A minibinder against a Kordiimonas 2OG-Fe(II) oxygenase

The starting design is a 79-residue minibinder that lies against a largely loop-built surface of a 2OG-Fe(II) oxygenase from Kordiimonas sp. All structures and effects on binding described here come from computation, not experiment.

Target: MSPRGDAPFLPHALIGSQAKPSTNLLKPYVDEGFLSADECAHLRALATAQAASKGRLAGGVQADAVRSVGATWLDDTDEPWLAAKFARALSQICANVFPFDIDGFDEGFQLLRYEGAAGKPGDFYDWHADIGRAGSTKRRKLSLVVQLSDPSAYEGGELTLNPGGSHMVAPKGEGTLIAFPSFVLHQVTPLEVGERVSLAAWAHGPAFR

Starting design: MSDYIEVEILFLEDDGEEKPFYLVWPADDDHLIVIRTDERLEAYLAVNPDHPVKVSFLDPEEHDEFMAYIYEQIKNLLN

Predicted complex (target, then binder):
């Protein structure tokens, strides 16, 4: 079932054929000033409020060998200002960084909340790529991740990318956007202390060949 | 969509020893998962019991250009 982001929020024409892409597909795009501290705090509050309203839906540890994380879906009607910011970022990235055929956003935004656990490994997301073989995940081209927590609020929980040359830890600064091709393997290491919240979105187009 | 959890096994050499990597494509509209041990694969399948499993082997020398990017990333996990 597709979460609440059923319609594209960036028309294909805005991303289109005028792009002049970079040739380095293995270097993530980074914008350390993408969101303000106030915007990050607002989104963290939404993640917390969603968890509280649903009770502790997945409050216990899942026996899922590959991830343990709280997820909250938003669409463009929930936070239209955010959709506009992602649309502008995508336009710049397609023009200057990644030469992907992008036709919009087929999904909403996902808030991801990782909590540390006393006396045991906390929440985590083991090595994966964001692409799949069916539906909207097959059409994911670009993954967009925003750090929503101050780095001093947690230990562990590092977003680590593996773009083919070496492991790299993504910048941790609150409000930083990190964008990378959706076939790039990445993980979030186990949370040891505190809480990390991030925001994810995906730009879509014809599947990689 | 697929009714199967697809498990593709890629053997890569590390210090003269072949190591398996399990590329797991879930039955649902979810994404590629890389699992590196038999124990974690068994744990993943145990919590997803309602789908049959289809297993195949990948040849690291026969791949399209896109899969080349995936294989290179997996090789780097050995480091």
């Amino acid at each position: 079932m597709s979460p609440r982001g059923d319609a594209p929020f960036l028309p294909h024409a805005l991303i289109g054929s005028q792009a002049k892409p970079s040739t380095n597909l293995l270097k993530p795009y980074v914008d350390e000033g993408f969101l303000s501290a106030d915007e990050c705090a607002h989104l963290r509050a939404l993640a917390t409020a969603q968890a509280a309203s649903k009770g502790r839906l997945a409050g216990g540890v899942q026996a899922d060998a590959v991830r343990s994380v709280g997820a909250t879906w938003l669409d463009d009607t929930d936070e239209p200002w955010l959709a506009a910011k992602f649309a502008r970022a995508l336009s710049q990235i397609c023009a200057n960084v990644f030469p992907f055929d992008i036709d919009g956003f087929d999904e909403g935004f996902q808030l991801l909340r990782y909590e540390g656990a006393a006396g045991k490994p906390g929440d985590f997301y083991d090595w994966h790529a964001d692409i799949g073989r069916a539906g909207s995940t097959k059409r994911r081209k670009l993954s967009l991740v925003v750090q929503l927590s101050d780095p001093s609020a947690y230990e562990g929980g590092e977003l680590t990318l593996n773009p083919g040359g070496s492991h790299m830890v993504a910048p941790k600064g609150e409000g930083t956007l990190i964008a990378f091709p959706s076939f790039v393997l990445h993980q979030v290491t186990p949370l040891e202390v505190g809480e990390r919240v991030s925001l994810a979105a995906w730009a879509h187009g014809p599947a990689f060949r | 969509m697929s009714d199967y959890i697809e498990v593709e096994i890629l053997f890569l050499e590390d210090d003269g020893e072949e190591k398996p990597f399990y590329l797991v494509w879930p039955a649902d509209d979810d994404h590629l998962i890389v699992i590196r041990t038999d124990e974690r694969l068994e744990a993943y399948l145990a919590v997803n019991p309602d789908h049959p499993v289809k297993v195949s082997f990948l040849d690291p020398e026969e791949h399209d250009e896109f899969m080349a990017y995936i294989y290179e990333q997996i090789k780097n996990l050995l480091n």

The binder's Leu32 and Val34 pair backbone to backbone with the target's Trp127, Ala129 and Ile131. Just before them, the binder's Asp29, Asp30 and His31 make polar contacts. Its first helix lies by the target's Ala65 and Val66, and its second by the target's Phe183 to Leu185. Each variant is built on and compared with the reference, the best design so far, and every edit is to the binder.

It is through H31Y + L32F + N76D that the binder is first modified, and its predicted affinity falls sharply. No reliable pose emerges. In the reference, His31 hydrogen-bonds to the target's Tyr125 and Ala129, Leu32 pairs with the target's backbone, and Asn76 bonds to the target's Gly164. Two larger rings may crowd the pairing segment, though no edit is tested alone.

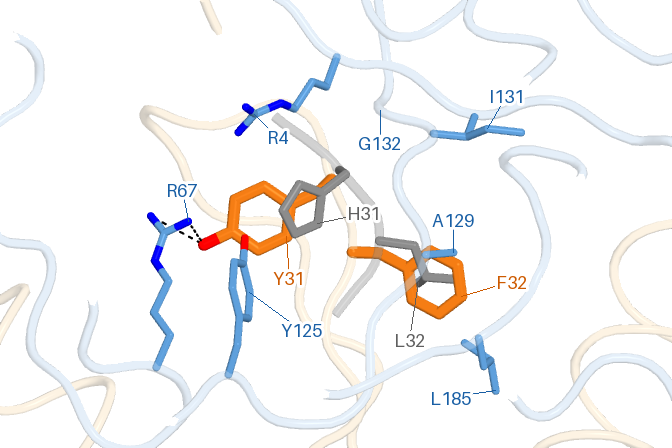
H31Y and L32F near the target's Tyr125, Ala129 and Ile131, with old side chains gray, new ones orange and target residues blue. Only one of the repeated predictions is pictured each time, with dashes for its possible hydrogen bonds; the text counts only contacts that most of the models share.

Consider L32Y + I35V + I70Q, which worsens predicted binding. Tyr32 reaches the target's Leu185 but loses both backbone bonds that Leu32 makes, and the shorter Val35 only grazes the target's Val66. Gln70 gains a bond to the backbone of the target's Phe183, apparently too little to compensate.

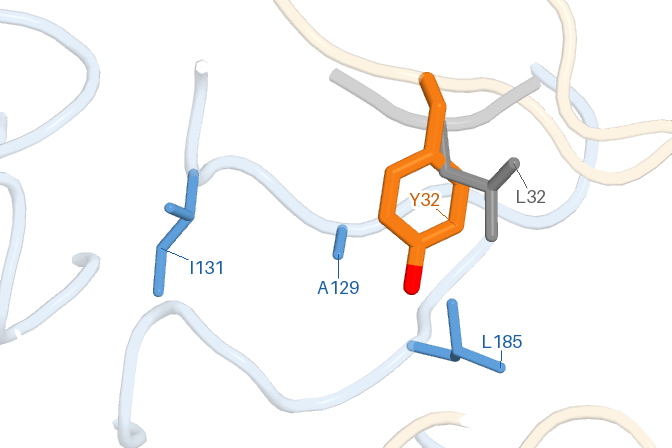
L32Y beside the target's Ala129, Ile131 and Leu185.

Following R40K + N76R, the target is predicted to be bound about as well as by the reference, which stays. Lys40 keeps the salt bridge to the target's Asp126, while a hydrogen bond to the target's Ala65 becomes simple packing. Arg76 reproduces the contacts of Asn76 with the target's Gly164 and Gly165.

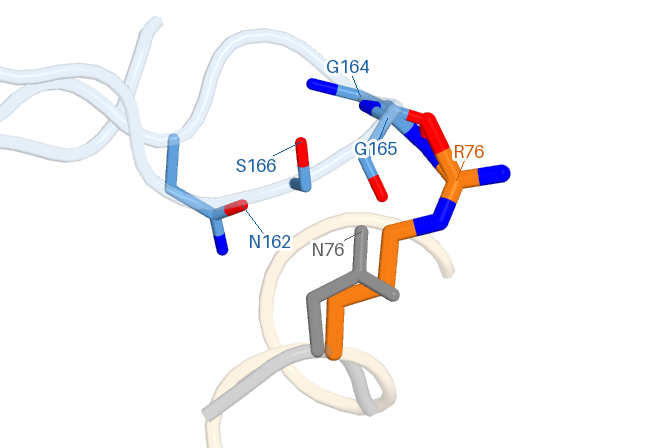
N76R beside the target's Asn162, Gly164, Gly165 and Ser166.

The M1L + D30F + R40H variant, set against the reference, is a weaker binder in the model. Leu1 lets go of the target's Ala134. Phe30 packs against the target's Leu57 and Arg67 but cannot form the salt bridge Asp30 makes with that arginine, and His40 scarcely reaches the target's Asp126. Losing two charge pairs plausibly outweighs the new packing.

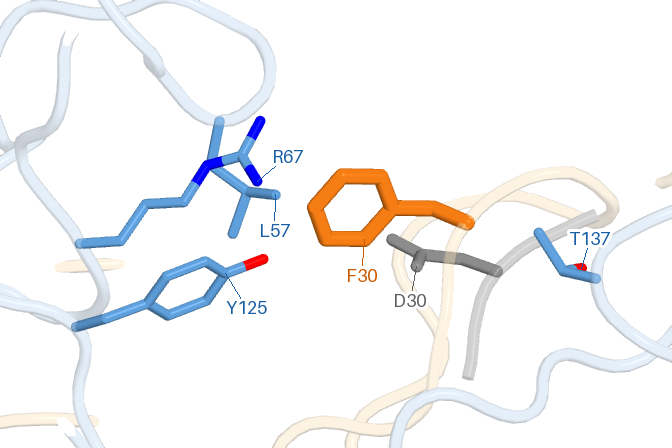
D30F among the target's Leu57, Arg67, Tyr125 and Thr137.

The model says I33V + V34Q + Y69F greatly weakens the interface, leaving no dependable pose. In the reference, Ile33 rests on the target's Val66, Val34 on its Leu185 and Tyr69 on its Phe183. A polar glutamine may fit poorly against that leucine, but the three effects cannot be separated.

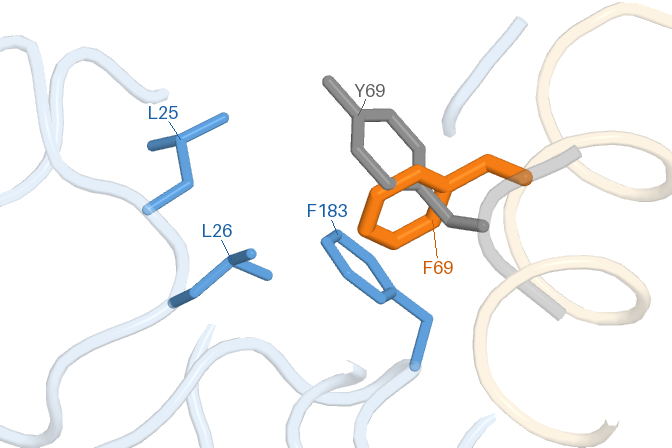
Y69F, laid onto the earlier pose, near the target's Leu25, Leu26 and Phe183.

With W25F + L32D, predicted affinity drops steeply, and the binder cannot be placed with confidence. Trp25 normally covers the target's Ile131 to Arg133, and phenylalanine offers less surface. Asp32 would put a charge where leucine packs on the target's Ala129, which is probably costly.

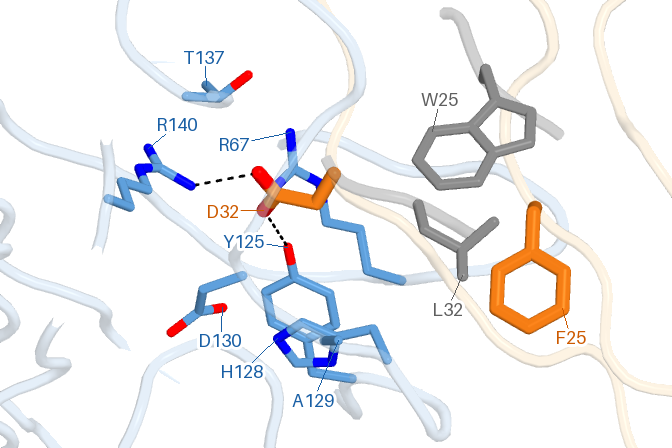
L32D and W25F, with target residues including Tyr125, Ala129, Asp130 and Arg140.

Consider E8L + L32M + I33M, which is expected to worsen binding. The pose shifts, and Leu8 gives up the salt bridge from Glu8 to the target's Arg133. Met32 keeps the backbone bond to the target's Ala129 but not the one to Ile131, while Met33 still touches the target's Val66. Staying hydrophobic at these two positions is not enough here.

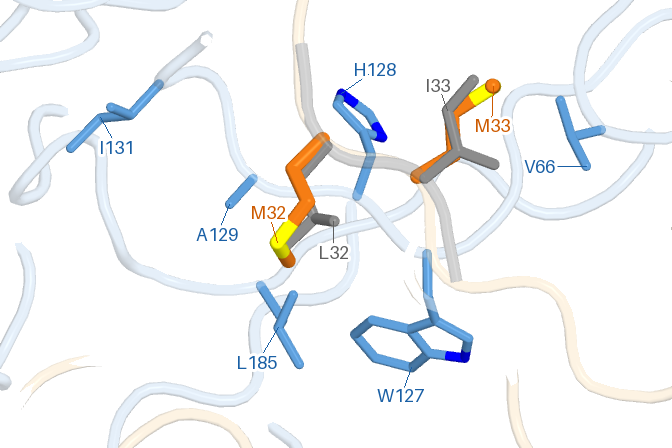
L32M and I33M near the target's Val66, Ala129 and Ile131, with the old binder laid onto the new pose.

Following L32F + R40Q + I74E, the target is predicted to be bound far less well, and in a different pose. Phe32 touches the target's Ala129 without backbone pairing, and neutral Gln40 loses the link to the target's Asp126. Glu74 finds the target's Lys141 and Phe208, but these contacts belong to the altered arrangement.

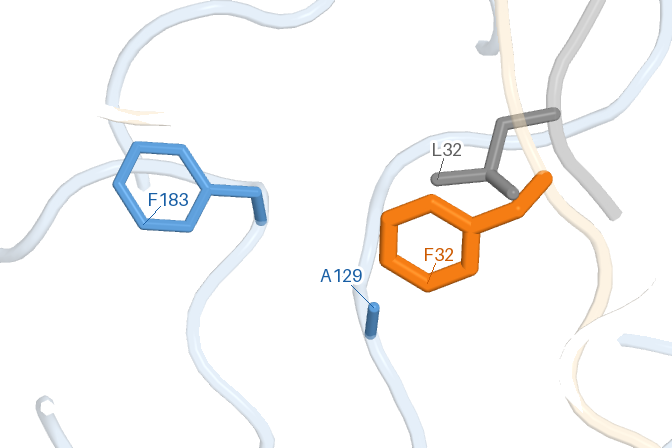
L32F near the target's Ala129 and Phe183, with the old binder laid onto the new pose.

The D29N + D30E + Y44I variant is computed to be a much weaker binder, with no trustworthy pose. In the reference, Asp29 hydrogen-bonds to the target's Ser136 and Thr137, Asp30 pairs with its Arg67, and Tyr44 covers its Val66. The aspartate edits look mild, so the loop may need exact charge and reach, or the lost ring may be responsible.

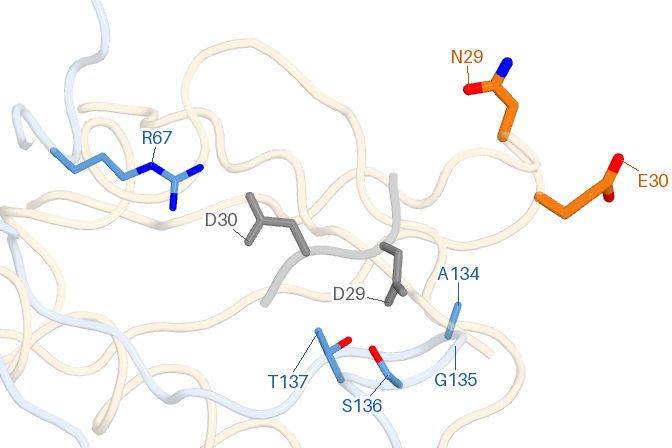
D29N and D30E, laid onto the earlier pose, near the target's Arg67, Ser136 and Thr137.

The model says E8R + L32N + L77V weakens the interface severely, and it settles on no clear pose. Arg8 reverses a charge facing the target's Arg133, Asn32 makes a packing position polar, and Val77 shortens a side chain that lies on the target's Trp127 and Leu185. Any of these could contribute.

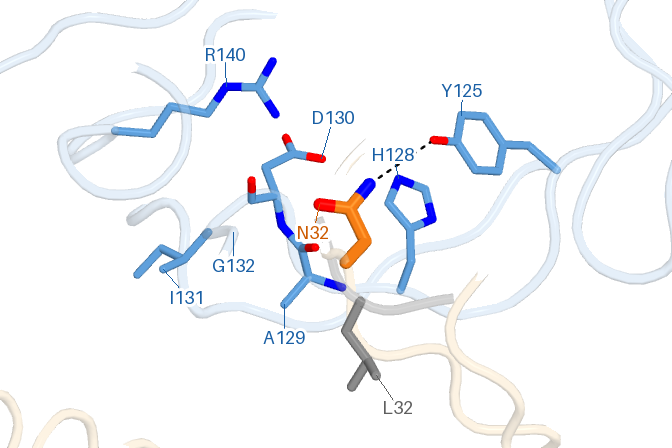
L32N near the target's Ala129, Asp130 and Ile131.

Through H31Y + V47I + Q73H, the binder loses much of its predicted affinity and any reliable pose. Val47 only brushes the target's Asp64, whereas Gln73 bonds to the backbone of the target's Phe183 and Leu185, which a rigid histidine may be unable to reach. This is also the second heavy loss involving Tyr31, hinting that its ring is too large.

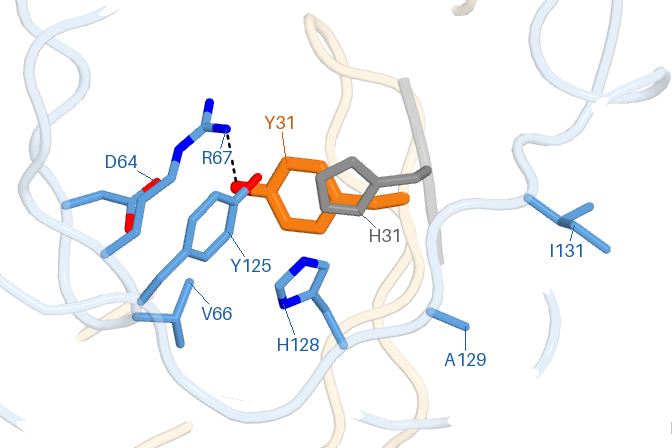
H31Y near the target's Tyr125, His128 and Ala129.

Consider R40K + Y69F, which improves predicted binding and becomes the reference. Lys40 holds the salt bridge to the target's Asp126 and packs on its Ala65 and Val66. Phe69 stays on the target's Phe183 and adds its Leu14, so shedding the hydroxyl may suit these greasy neighbors. The earlier loss involving Y69F therefore probably owes more to its companion edits.

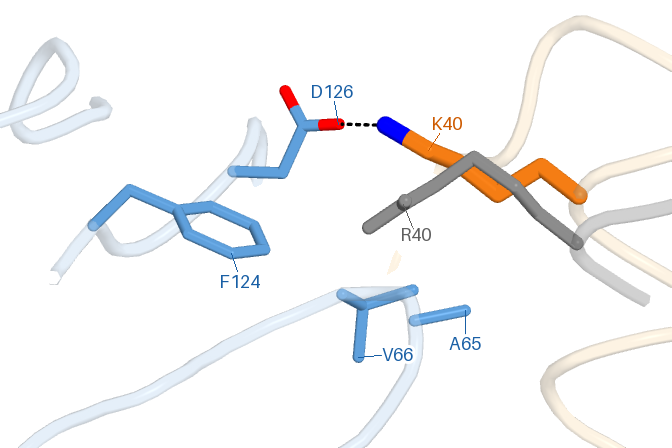
R40K beside the target's Ala65, Val66, Phe124 and Asp126.

Following H31D + V47Q + M67P, the target is predicted to be bound better still, and all three edits are carried forward. Asp31 keeps the hydrogen bond to the target's Tyr125 and loses the one to Ala129. It gains a salt bridge to the target's Arg140, despite lying near the like-charged Asp130. Gln47 adds a bond to the backbone of the target's Ala65, while position 67 makes no lasting contact before or after. The new polar links are the likeliest explanation.

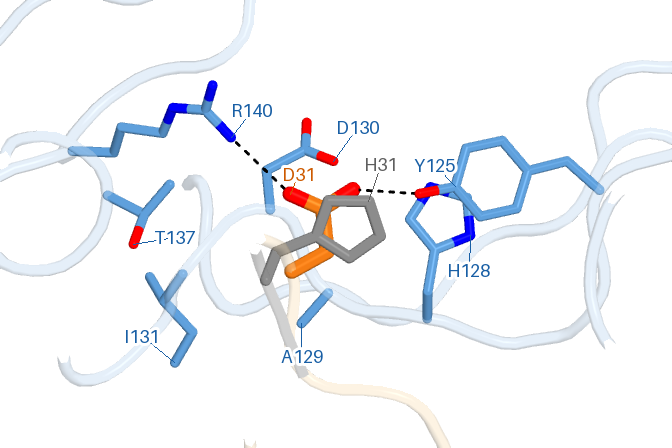
H31D among the target's Tyr125, His128, Asp130 and Arg140.

The I35L + K54E + A68P variant is a stronger binder in the model and takes over as the reference. Leu35 touches the target's Val66 more lightly than Ile35 does, and position 54 stays clear of the target. Pro68 newly packs on the target's Phe183, and the binder's Phe66 and Pro67 gain the target's Arg209 and Ile131, respectively. Adjacent prolines may hold this loop in a useful shape. The gain comes even though Glu8 loses its salt bridge to the target's Arg133.

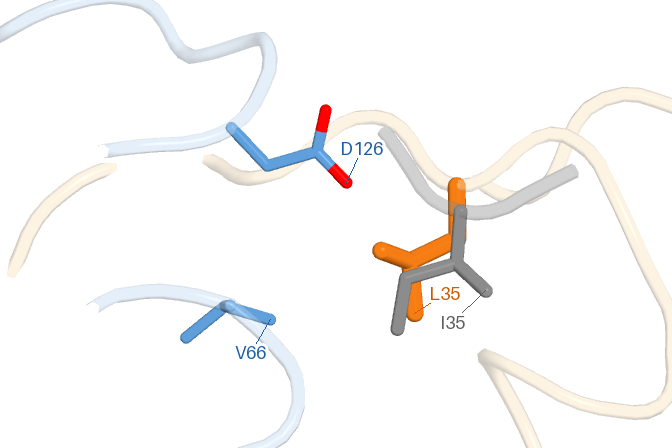
I35L beside the target's Val66 and Asp126.

The model says D31N + D64E leaves the interface about as strong, so the reference stands. Asn31 still bonds to the target's Tyr125 and trades the salt bridge to Arg140 for a hydrogen bond, avoiding the repulsion from the target's Asp130. The binder's position 64 remains out of contact. Compact size and hydrogen bonding seem to matter more than charge at position 31.

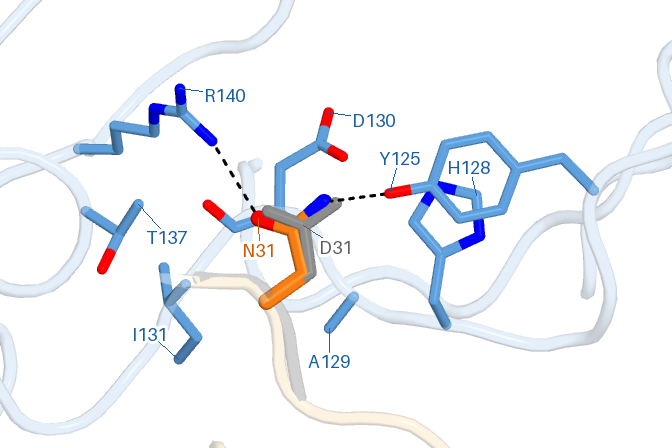
D31N among the target's Tyr125, Ala129, Asp130 and Arg140.

The best design overall carries H31D + I35L + R40K + V47Q + K54E + M67P + A68P + Y69F. It has a confidently modelled interface and is predicted to bind far better than the start.

Final design: MSDYIEVEILFLEDDGEEKPFYLVWPADDDDLIVLRTDEKLEAYLAQNPDHPVEVSFLDPEEHDEFPPFIYEQIKNLLN

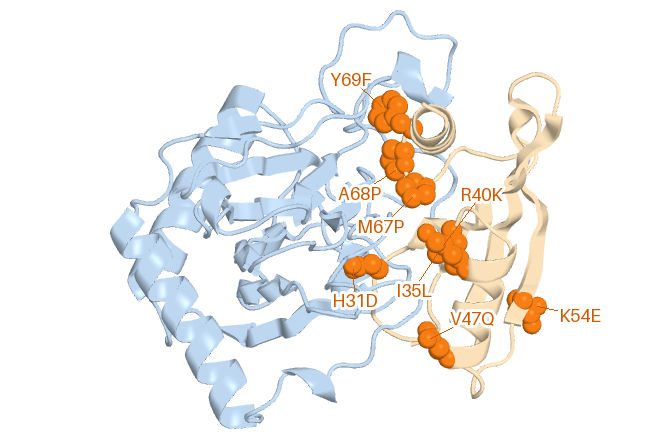
The whole final complex, with the target pale blue, the binder pale orange and side chains that differ from the start as orange spheres.

The predictions favor a binder that preserves backbone pairing with the target's Trp127, Ala129 and Ile131 through its own Leu32 and Val34. Every variant that replaces Leu32, whether with an aromatic, polar, charged or flexible side chain, fares worse, though always alongside other edits. In the preceding loop they favor Asp29 against the target's Ser136 and Thr137, Asp30 against its Arg67, and aspartate or asparagine at position 31 between its Tyr125 and Arg140.

On the binder's first helix, they favor lysine or arginine at position 40 for the target's Asp126, and glutamine at 47 for the backbone of its Ala65. Around the target's Phe183 and Leu185, they favor nonpolar packing from Pro68 and Phe69, with Gln73 supplying hydrogen bonds. The changes to avoid, on these predictions, are large rings at positions 30 to 32, loss of the positive charge at 40, and new contacts bought at the expense of the backbone pairing.